Interviewer: How does a binder cover exposed aromatic rings while also satisfying the backbone hydrogen bonds of an open strand edge? That is the problem posed by this site on an RNA-binding S4 domain-containing protein from the Parcubacteria group.

The target is: MDNVIFPMRINKYLAQKFNSTRRSVDEFIKKKQVFINNKLAVLGDKVQATDVVEFRYRGKLPPPSSKYRS

The starting minibinder, 80 residues long, is: DDEEEEYAREMARRIIRAIERAGPGEPLVYTIRRKNLRTKRERRAMMAFIPLAFQILDEYMERTGRSPEFYISILDAQSQ

Here is the predicted structure of the unmutated complex.
Amino acid sequence: MDNVIFPMRINKYLAQKFNSTRRSVDEFIKKKQVFINNKLAVLGDKVQATDVVEFRYRGKLPPPSSKYRS
Amino acid sequence: DDEEEEYAREMARRIIRAIERAGPGEPLVYTIRRKNLRTKRERRAMMAFIPLAFQILDEYMERTGRSPEFYISILDAQSQ
């Protein structure tokens, strides 16, 4: 019997959801392209069943809402 | 696999059309819905599609100088 631990590691969660491998998911996380509840995910992060997970093209780019720069 | 490639190509055409229809500065949101993930093949094809979509956006940015905001949201069973 596998342990279904709540919360679950993000790479396992996405690999199960997309019938993929944790290695494939880790590539997106390494590229800063995975977000959990609008916060950048890192390797080893965990998710709750209610969390919102997104893949974002912008990745680690600065948020567009920066007010002033110089 | 030919079927995964064909699926991904069709999705890429949809992204290109959406980019061309969207005005400058408008975000593009693609939502993965449960109906798109019914079979194991569809789930794997969707996972293959994500990096292809981002590659298409990279090429679009290089060609046009535009920087679209694009993200792929995953609707869980409890999206409220």
């Amino acid at each position: 019997m596998d342990n279904v631990i709540f919360p679950m590691r993000i790479n396992k969660y996405l690999a199960q959801k997309f019938n993929s491998t944790r290695r494939s998911v880790d590539e997106f996380i390494k590229k800063k392209q995975v977000f959990i509840n609008n916060k950048l995910a890192v390797l080893g992060d965990k998710v709750q069943a209610t969390d919102v997970v997104e893949f974002r093209y912008r990745g680690k780019l600065p948020p567009p809402s920066s007010k002033y720069r110089s | 696999d030919d079927e995964e490639e064909e699926y991904a190509r069709e999705m890429a055409r949809r992204i290109i059309r959406a980019i061309e229809r969207a005005g400058p500065g408008e975000p593009l949101v693609y939502t993965i819905r449960r109906k798109n993930l019914r079979t194991k093949r569809e789930r794997r094809a969707m996972m293959a599609f994500i990096p292809l979509a981002f590659q298409i956006l990279d090429e679009y940015m290089e060609r046009t100088g535009r920087s679209p905001e694009f993200y792929i949201s995953i609707l869980d069973a409890q999206s409220q």

Designer: The binder lays its second helix across the target's Phe18, Phe28, Phe55 and Tyr57, and pairs its second strand with the target's strand from Val53 to Tyr57. All structures and binding effects here are a prediction model's presumably sensible guesses, not measurements. Each design makes one swap in the template, the best design so far.

Interviewer: In that binder strand, Phe70 pairs backbones with target Tyr57. Would ordering Phe70 to Met give me a better binder?

Designer: Yes, a better one is predicted, and Met70 enters the template. The pairing persists, while binder Met61 reaches target Gly59 and binder Phe54 and Leu57 lose some contacts. A flexible side chain may let helix and strand settle differently.

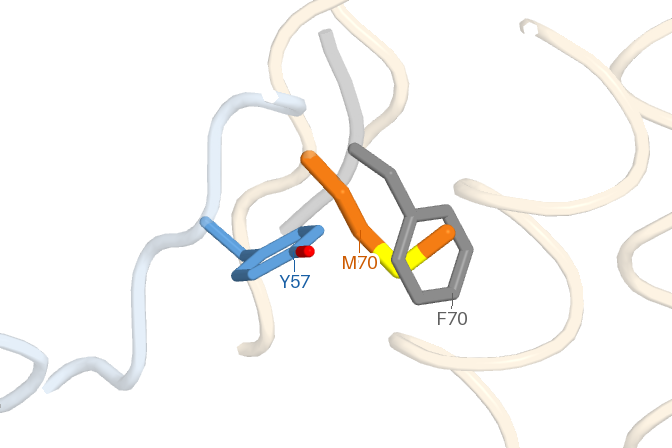
Phe70 to Met beside target Tyr57, with the old side chain gray, the new one orange and target residues blue. Here and below, any dashes link polar atoms that lie close in one sampled model; a bond that most other predictions lack is treated as absent in the text.

Interviewer: Further along, binder Ser73 hydrogen-bonds to target Glu54. Your verdict on Ser73 to Arg: tighter, looser or the same?

Designer: Tighter, as modelled, so Arg73 is carried forward. It forms a salt bridge with Glu54 and rests against target Val52. Greater reach and a positive charge near an acid probably both suit this spot.

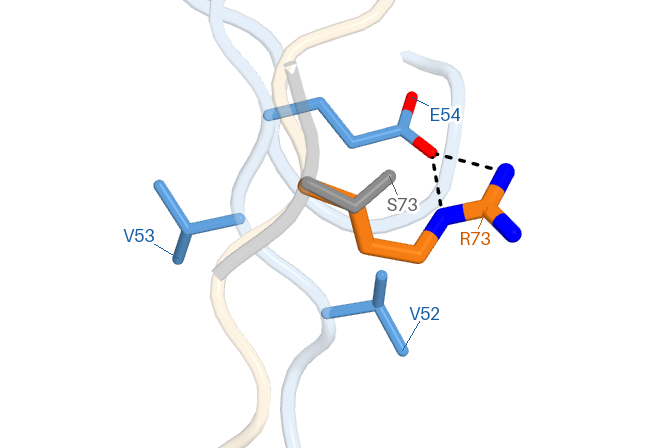
Ser73 to Arg, with target Val52, Val53 and Glu54.

Interviewer: Leu37, in a binder loop, touches target Lys17 and Phe18. Does Leu37 to Phe reduce affinity?

Designer: Yes, predicted affinity falls, so leucine stays. The ring keeps Lys17 but loses Phe18, suggesting that it fits this corner less well than a compact, branched chain.

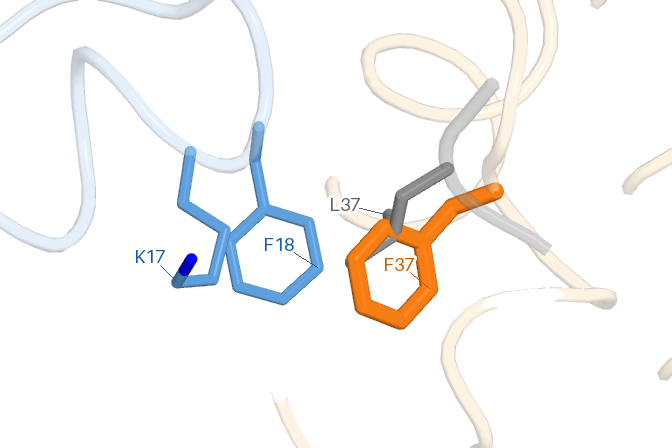
Leu37 to Phe, with target Lys17 and Phe18.

Interviewer: On the binder helix, Phe54 sits against target Phe28, Gln33 and Tyr57. Would Phe54 to Trp be a better binder to order?

Designer: No, it is predicted to be far worse. No reliable bound arrangement emerges, so its contacts are unknown. The larger indole may be too bulky for the space.

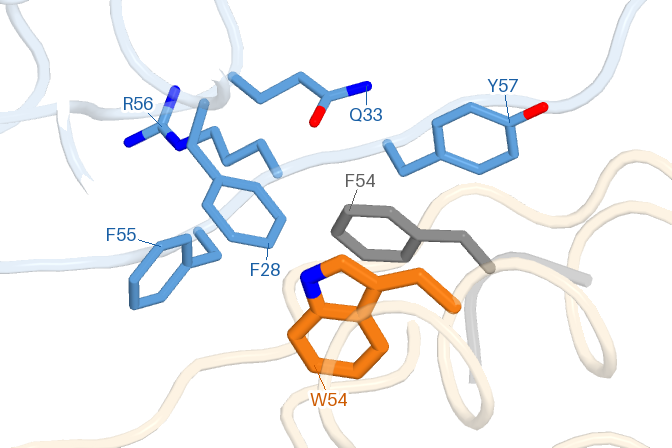
Phe54 to Trp laid onto the earlier pose, with target Phe28, Gln33 and Tyr57.

Interviewer: Binder Lys40, early in that helix, touches target Asn19 and hydrogen-bonds to it through the backbone. Tighter, looser or the same for Lys40 to Pro?

Designer: About the same in the prediction, and a tie leaves the template alone. Proline keeps the hydrogen bond, so the lysine side chain seems dispensable.

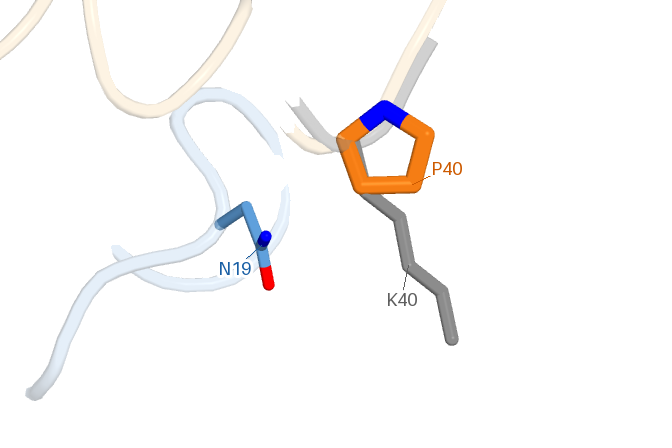
Lys40 to Pro beside target Asn19.

Interviewer: Tyr71, on the binder strand, lies against target Glu54 and Arg56. Does Tyr71 to Arg reduce affinity?

Designer: No, computed affinity is about level. Arginine touches both residues, and that contact may offset the cost of bringing a like charge close to Arg56.

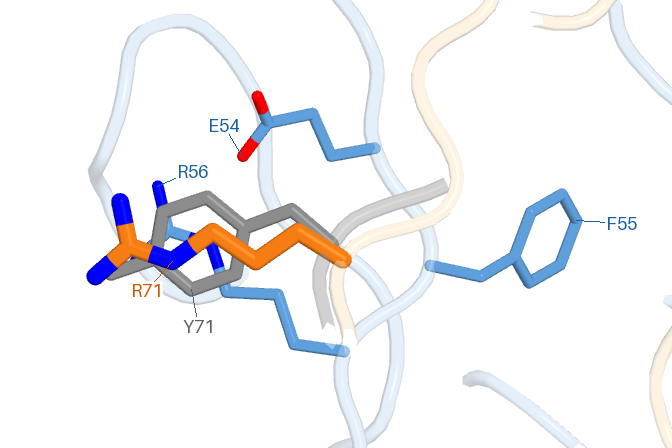
Tyr71 to Arg, with target Glu54, Phe55 and Arg56.

Interviewer: Binder Arg73 touches target Val52 and bridges to Glu54. Would ordering Arg73 to Lys improve on the template?

Designer: No, expect an equivalent binder. Lysine only grazes target Val53 and Glu54, while binder Asp76 gains a salt bridge to target Lys17. A long, positive side chain may matter more here than a fixed bridge to Glu54.

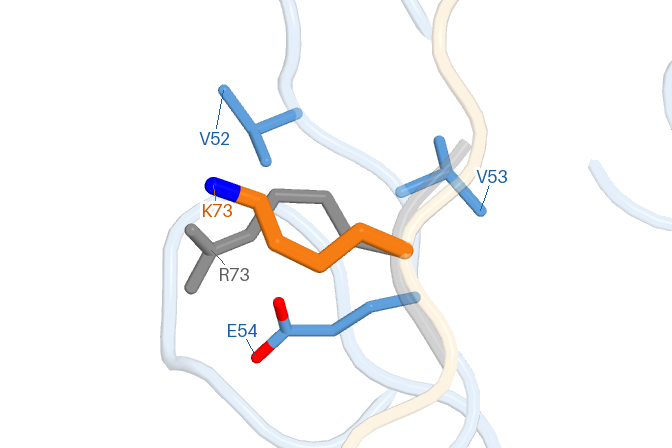
Arg73 to Lys, with target Val52, Val53 and Glu54.

Interviewer: Gln78, in the binder's tail, has no lasting target contact. What is the verdict on Gln78 to Arg?

Designer: Much the same predicted binding. Arginine just brushes target Ala49, probably too peripheral a contact to matter.

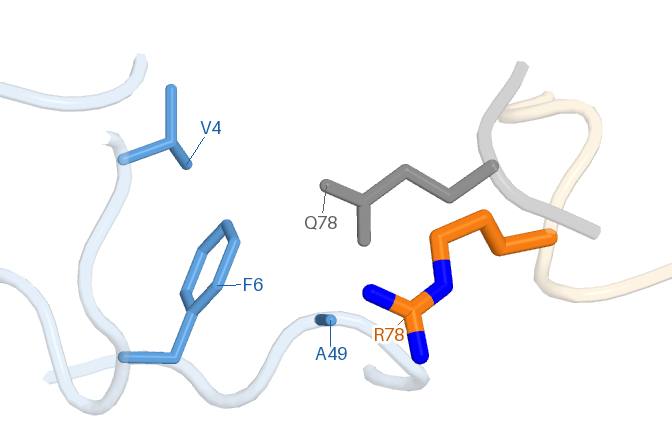
Gln78 to Arg, with target Val4, Phe6 and Ala49.

Interviewer: Ile50, in the binder helix, nestles against target Phe28 and Phe55. Does Ile50 to Leu lower affinity?

Designer: Yes, the prediction is far worse, with no dependable placement on the target. The two residues are isomers of similar hydrophobicity, so the position of the branch is probably what counts against those rings.

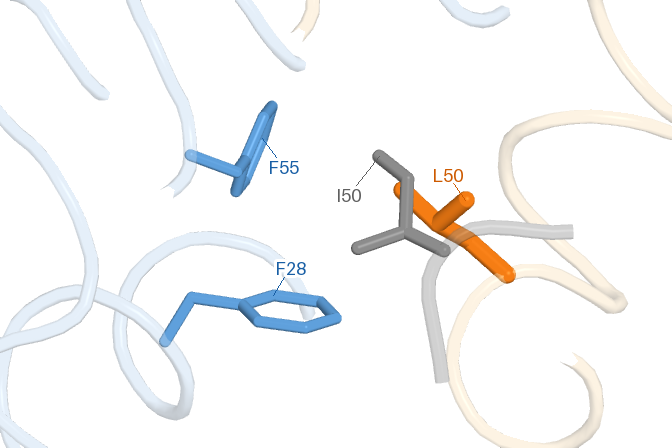
Ile50 to Leu laid onto the earlier pose, with target Phe28 and Phe55.

Interviewer: Next door, binder Pro51 touches target Phe28. Would ordering Pro51 to Arg give me a better binder?

Designer: Yes, by the prediction, and Arg51 joins the template. It keeps Phe28, hydrogen-bonds to the backbone and side chain of target Ser24, and forms a salt bridge with target Glu27. Binder Ile50 and Phe54 also broaden their contacts. Removing a mid-helix proline may help as much as any new bond.

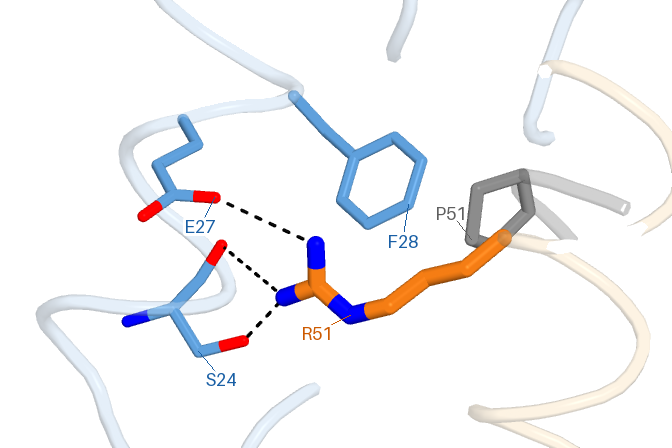
Pro51 to Arg, with target Ser24, Glu27 and Phe28.

Interviewer: Arg43, on the same binder helix, runs along target Lys17, Phe18 and Asn19. Is Arg43 to Phe tighter, looser or the same?

Designer: Looser, as computed. The binder shifts, and the ring retains only Phe18. A rigid aromatic apparently cannot follow this surface as a flexible chain does.

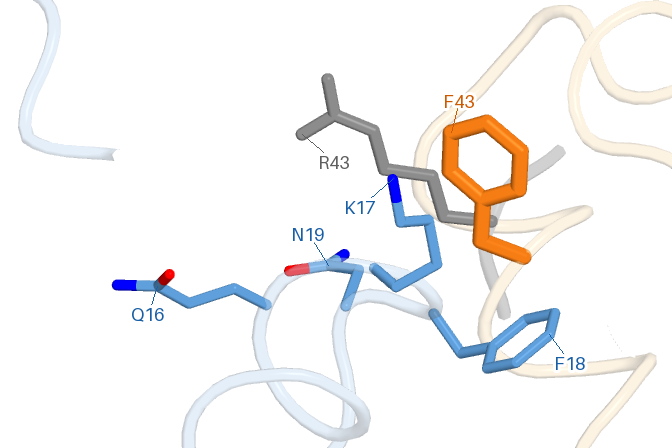
Arg43 to Phe, with target Lys17, Phe18 and Asn19.

Interviewer: Binder Phe54 now meets target Phe28, Gln33, Phe55, Arg56 and Tyr57. Does Phe54 to Met reduce affinity?

Designer: No, predicted affinity holds. Methionine keeps Phe28, Gln33 and Tyr57. Given the tryptophan design, the position seems to accept a moderately sized hydrophobe, with or without a ring.

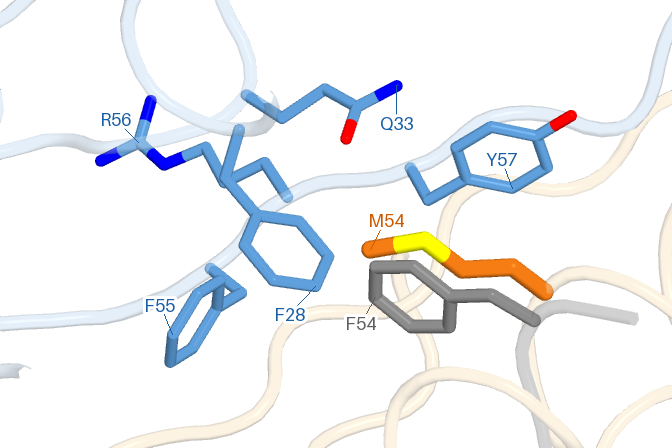
Phe54 to Met, with target Phe28, Gln33, Phe55, Arg56 and Tyr57.

Interviewer: Back to binder Arg43, along target Lys17, Phe18 and Asn19. Would ordering Arg43 to Met get me something better?

Designer: No, the modelled binder is equivalent. Methionine preserves those contacts where phenylalanine does not, which suggests that length and flexibility matter more than charge.

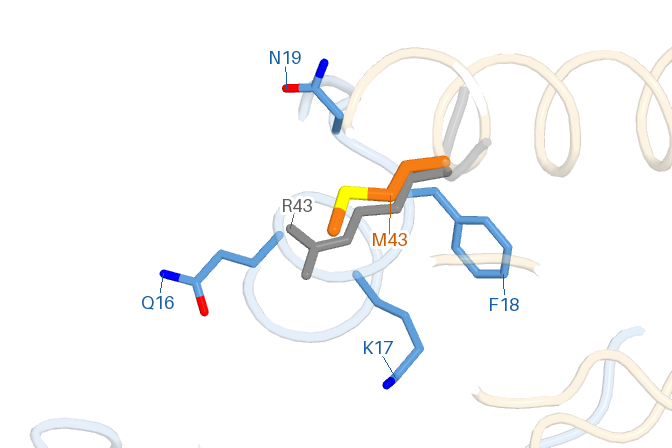
Arg43 to Met, with target Lys17, Phe18 and Asn19.

Interviewer: The binder helix's Leu57 leans on the target's Tyr57. Your verdict on Leu57 to Asn?

Designer: The same, roughly, in the prediction. Asparagine still touches that tyrosine, so a polar residue of similar size appears acceptable.

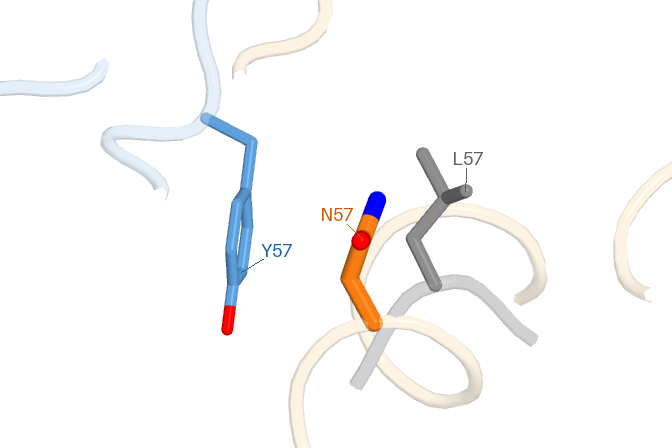
Binder Leu57 to Asn beside target Tyr57.

Interviewer: Binder Tyr71 now rests on target Arg56. Does Tyr71 to Asp cost affinity?

Designer: Yes, a large loss is predicted. Aspartate forms salt bridges with target Arg56 and Arg58, but the binder moves: its Ile72 pairs with target Tyr57, and its Ile32 and Leu37 leave target Phe18. The attraction may pull the strand out of register, sacrificing hydrophobic contact.

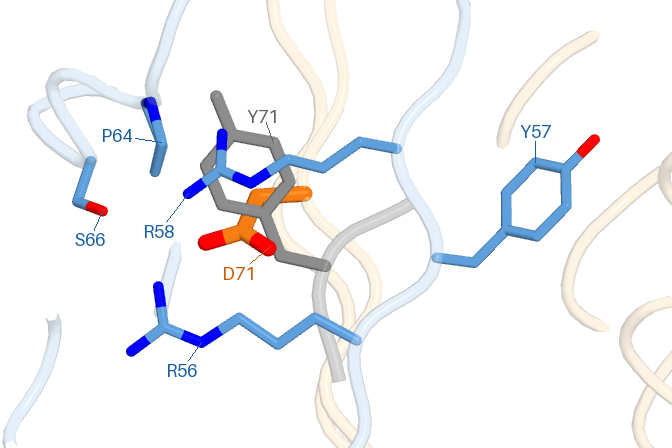
Tyr71 to Asp, the old binder laid onto the new pose, with target Arg56, Tyr57 and Arg58.

Interviewer: Met47, in the binder helix, spans target Phe18, Ser20 and Phe28. Would Met47 to Ala be a better design to order?

Designer: No, expect a worse binder. Alanine reaches only Phe18, presumably leaving a gap between the target's rings.

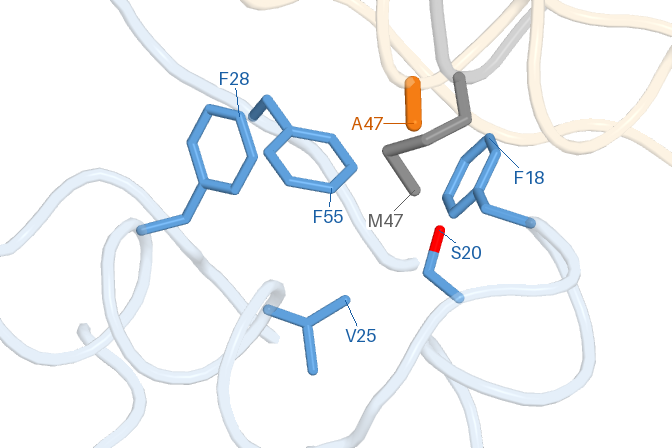
Met47 to Ala, with target Phe18, Ser20 and Phe28.

Interviewer: Take binder Leu57 again, against target Tyr57. Tighter, looser or the same for Leu57 to Tyr?

Designer: Far looser, as modelled. The new ring still touches the target tyrosine, but backbone hydrogen bonds vanish between binder Asp58 and target Tyr57, and between binder Pro68 and target Gly59. Since asparagine is tolerated, excess bulk is the likelier cause than polarity.

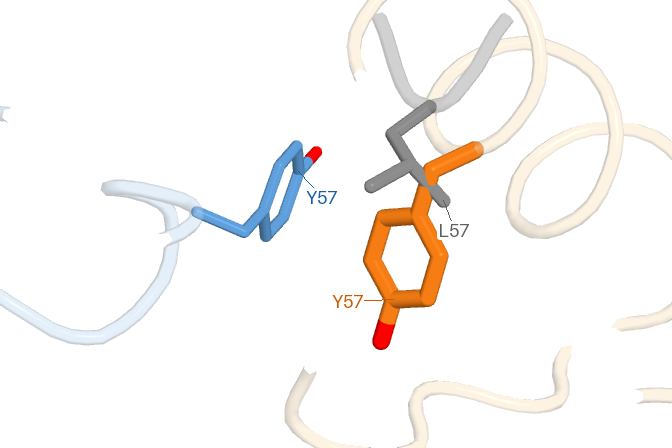
Binder Leu57 to Tyr beside target Tyr57.

Interviewer: Binder Arg51 engages target Ser24, Glu27 and Phe28. Does Arg51 to Tyr reduce affinity?

Designer: No, it leaves computed affinity about as it is. Tyrosine gives up the salt bridge but keeps Phe28 and the bond to Ser24's backbone. The advantage over proline therefore probably lies in that reach or a more regular helix, and less in charge.

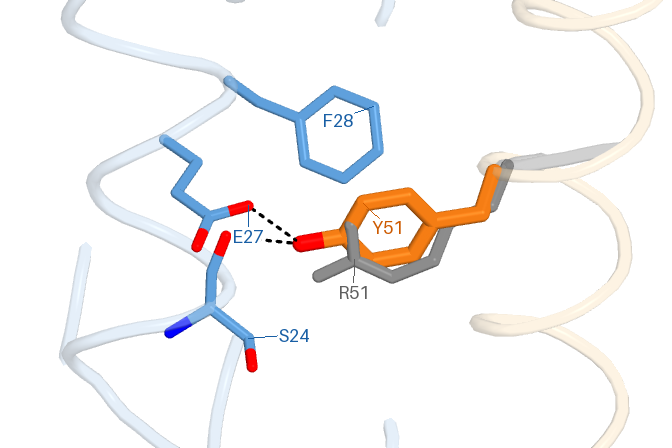
Arg51 to Tyr, with target Ser24, Glu27 and Phe28.

Interviewer: Asp58, on the binder helix, touches and hydrogen-bonds to target Tyr57. Would ordering Asp58 to Tyr give me a better binder?

Designer: No, an equivalent one is predicted. The hydrogen bonds go, but the ring lies against target Tyr57 and Leu61, which may compensate.

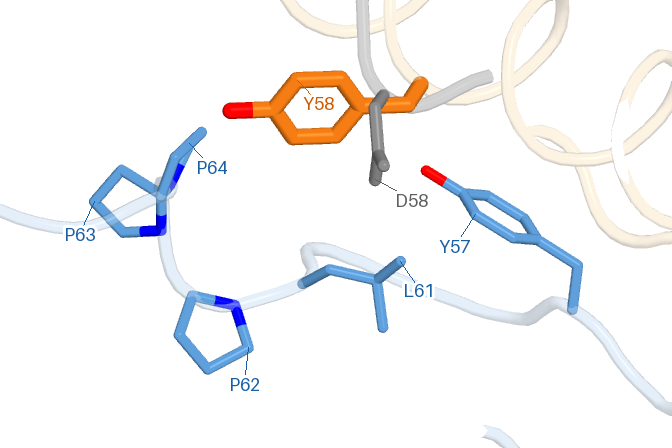
Asp58 to Tyr, with target Tyr57 and Leu61.

Interviewer: Which design comes out best overall?

Designer: The one carrying Phe70 to Met, Ser73 to Arg and Pro51 to Arg. It is predicted to be far better than the start, with a confidently modelled interface.

Its sequence is: DDEEEEYAREMARRIIRAIERAGPGEPLVYTIRRKNLRTKRERRAMMAFIRLAFQILDEYMERTGRSPEMYIRILDAQSQ

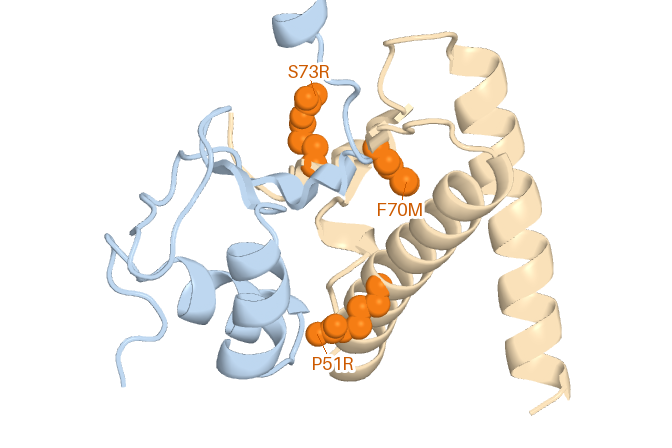
The final complex, with the target pale blue, the binder pale orange and side chains that differ from the start as orange spheres.

Interviewer: So what does this target want from a binder?

Designer: The predictions favor a closely fitted hydrophobic face over target Phe18, Phe28 and Phe55. On the binder, that means leucine at 37, a long flexible chain at 43, methionine's reach at 47, isoleucine at 50, and phenylalanine or methionine at 54. At 51 they favor arginine or tyrosine, which reach target Ser24, over proline.

They also favor binder residues 70, 72 and 74 pairing backbones with target Tyr57, Phe55 and Val53, with methionine at 70 and a long positive residue at 73 near target Glu54. Binder positions 40, 58 and 78 look more forgiving, each on the evidence of one swap. The predictions argue against phenylalanine at binder positions 37 or 43, alanine at 47, leucine at 50, extra bulk at 54 or 57, and aspartate at 71, where new salt bridges come with a displaced binder.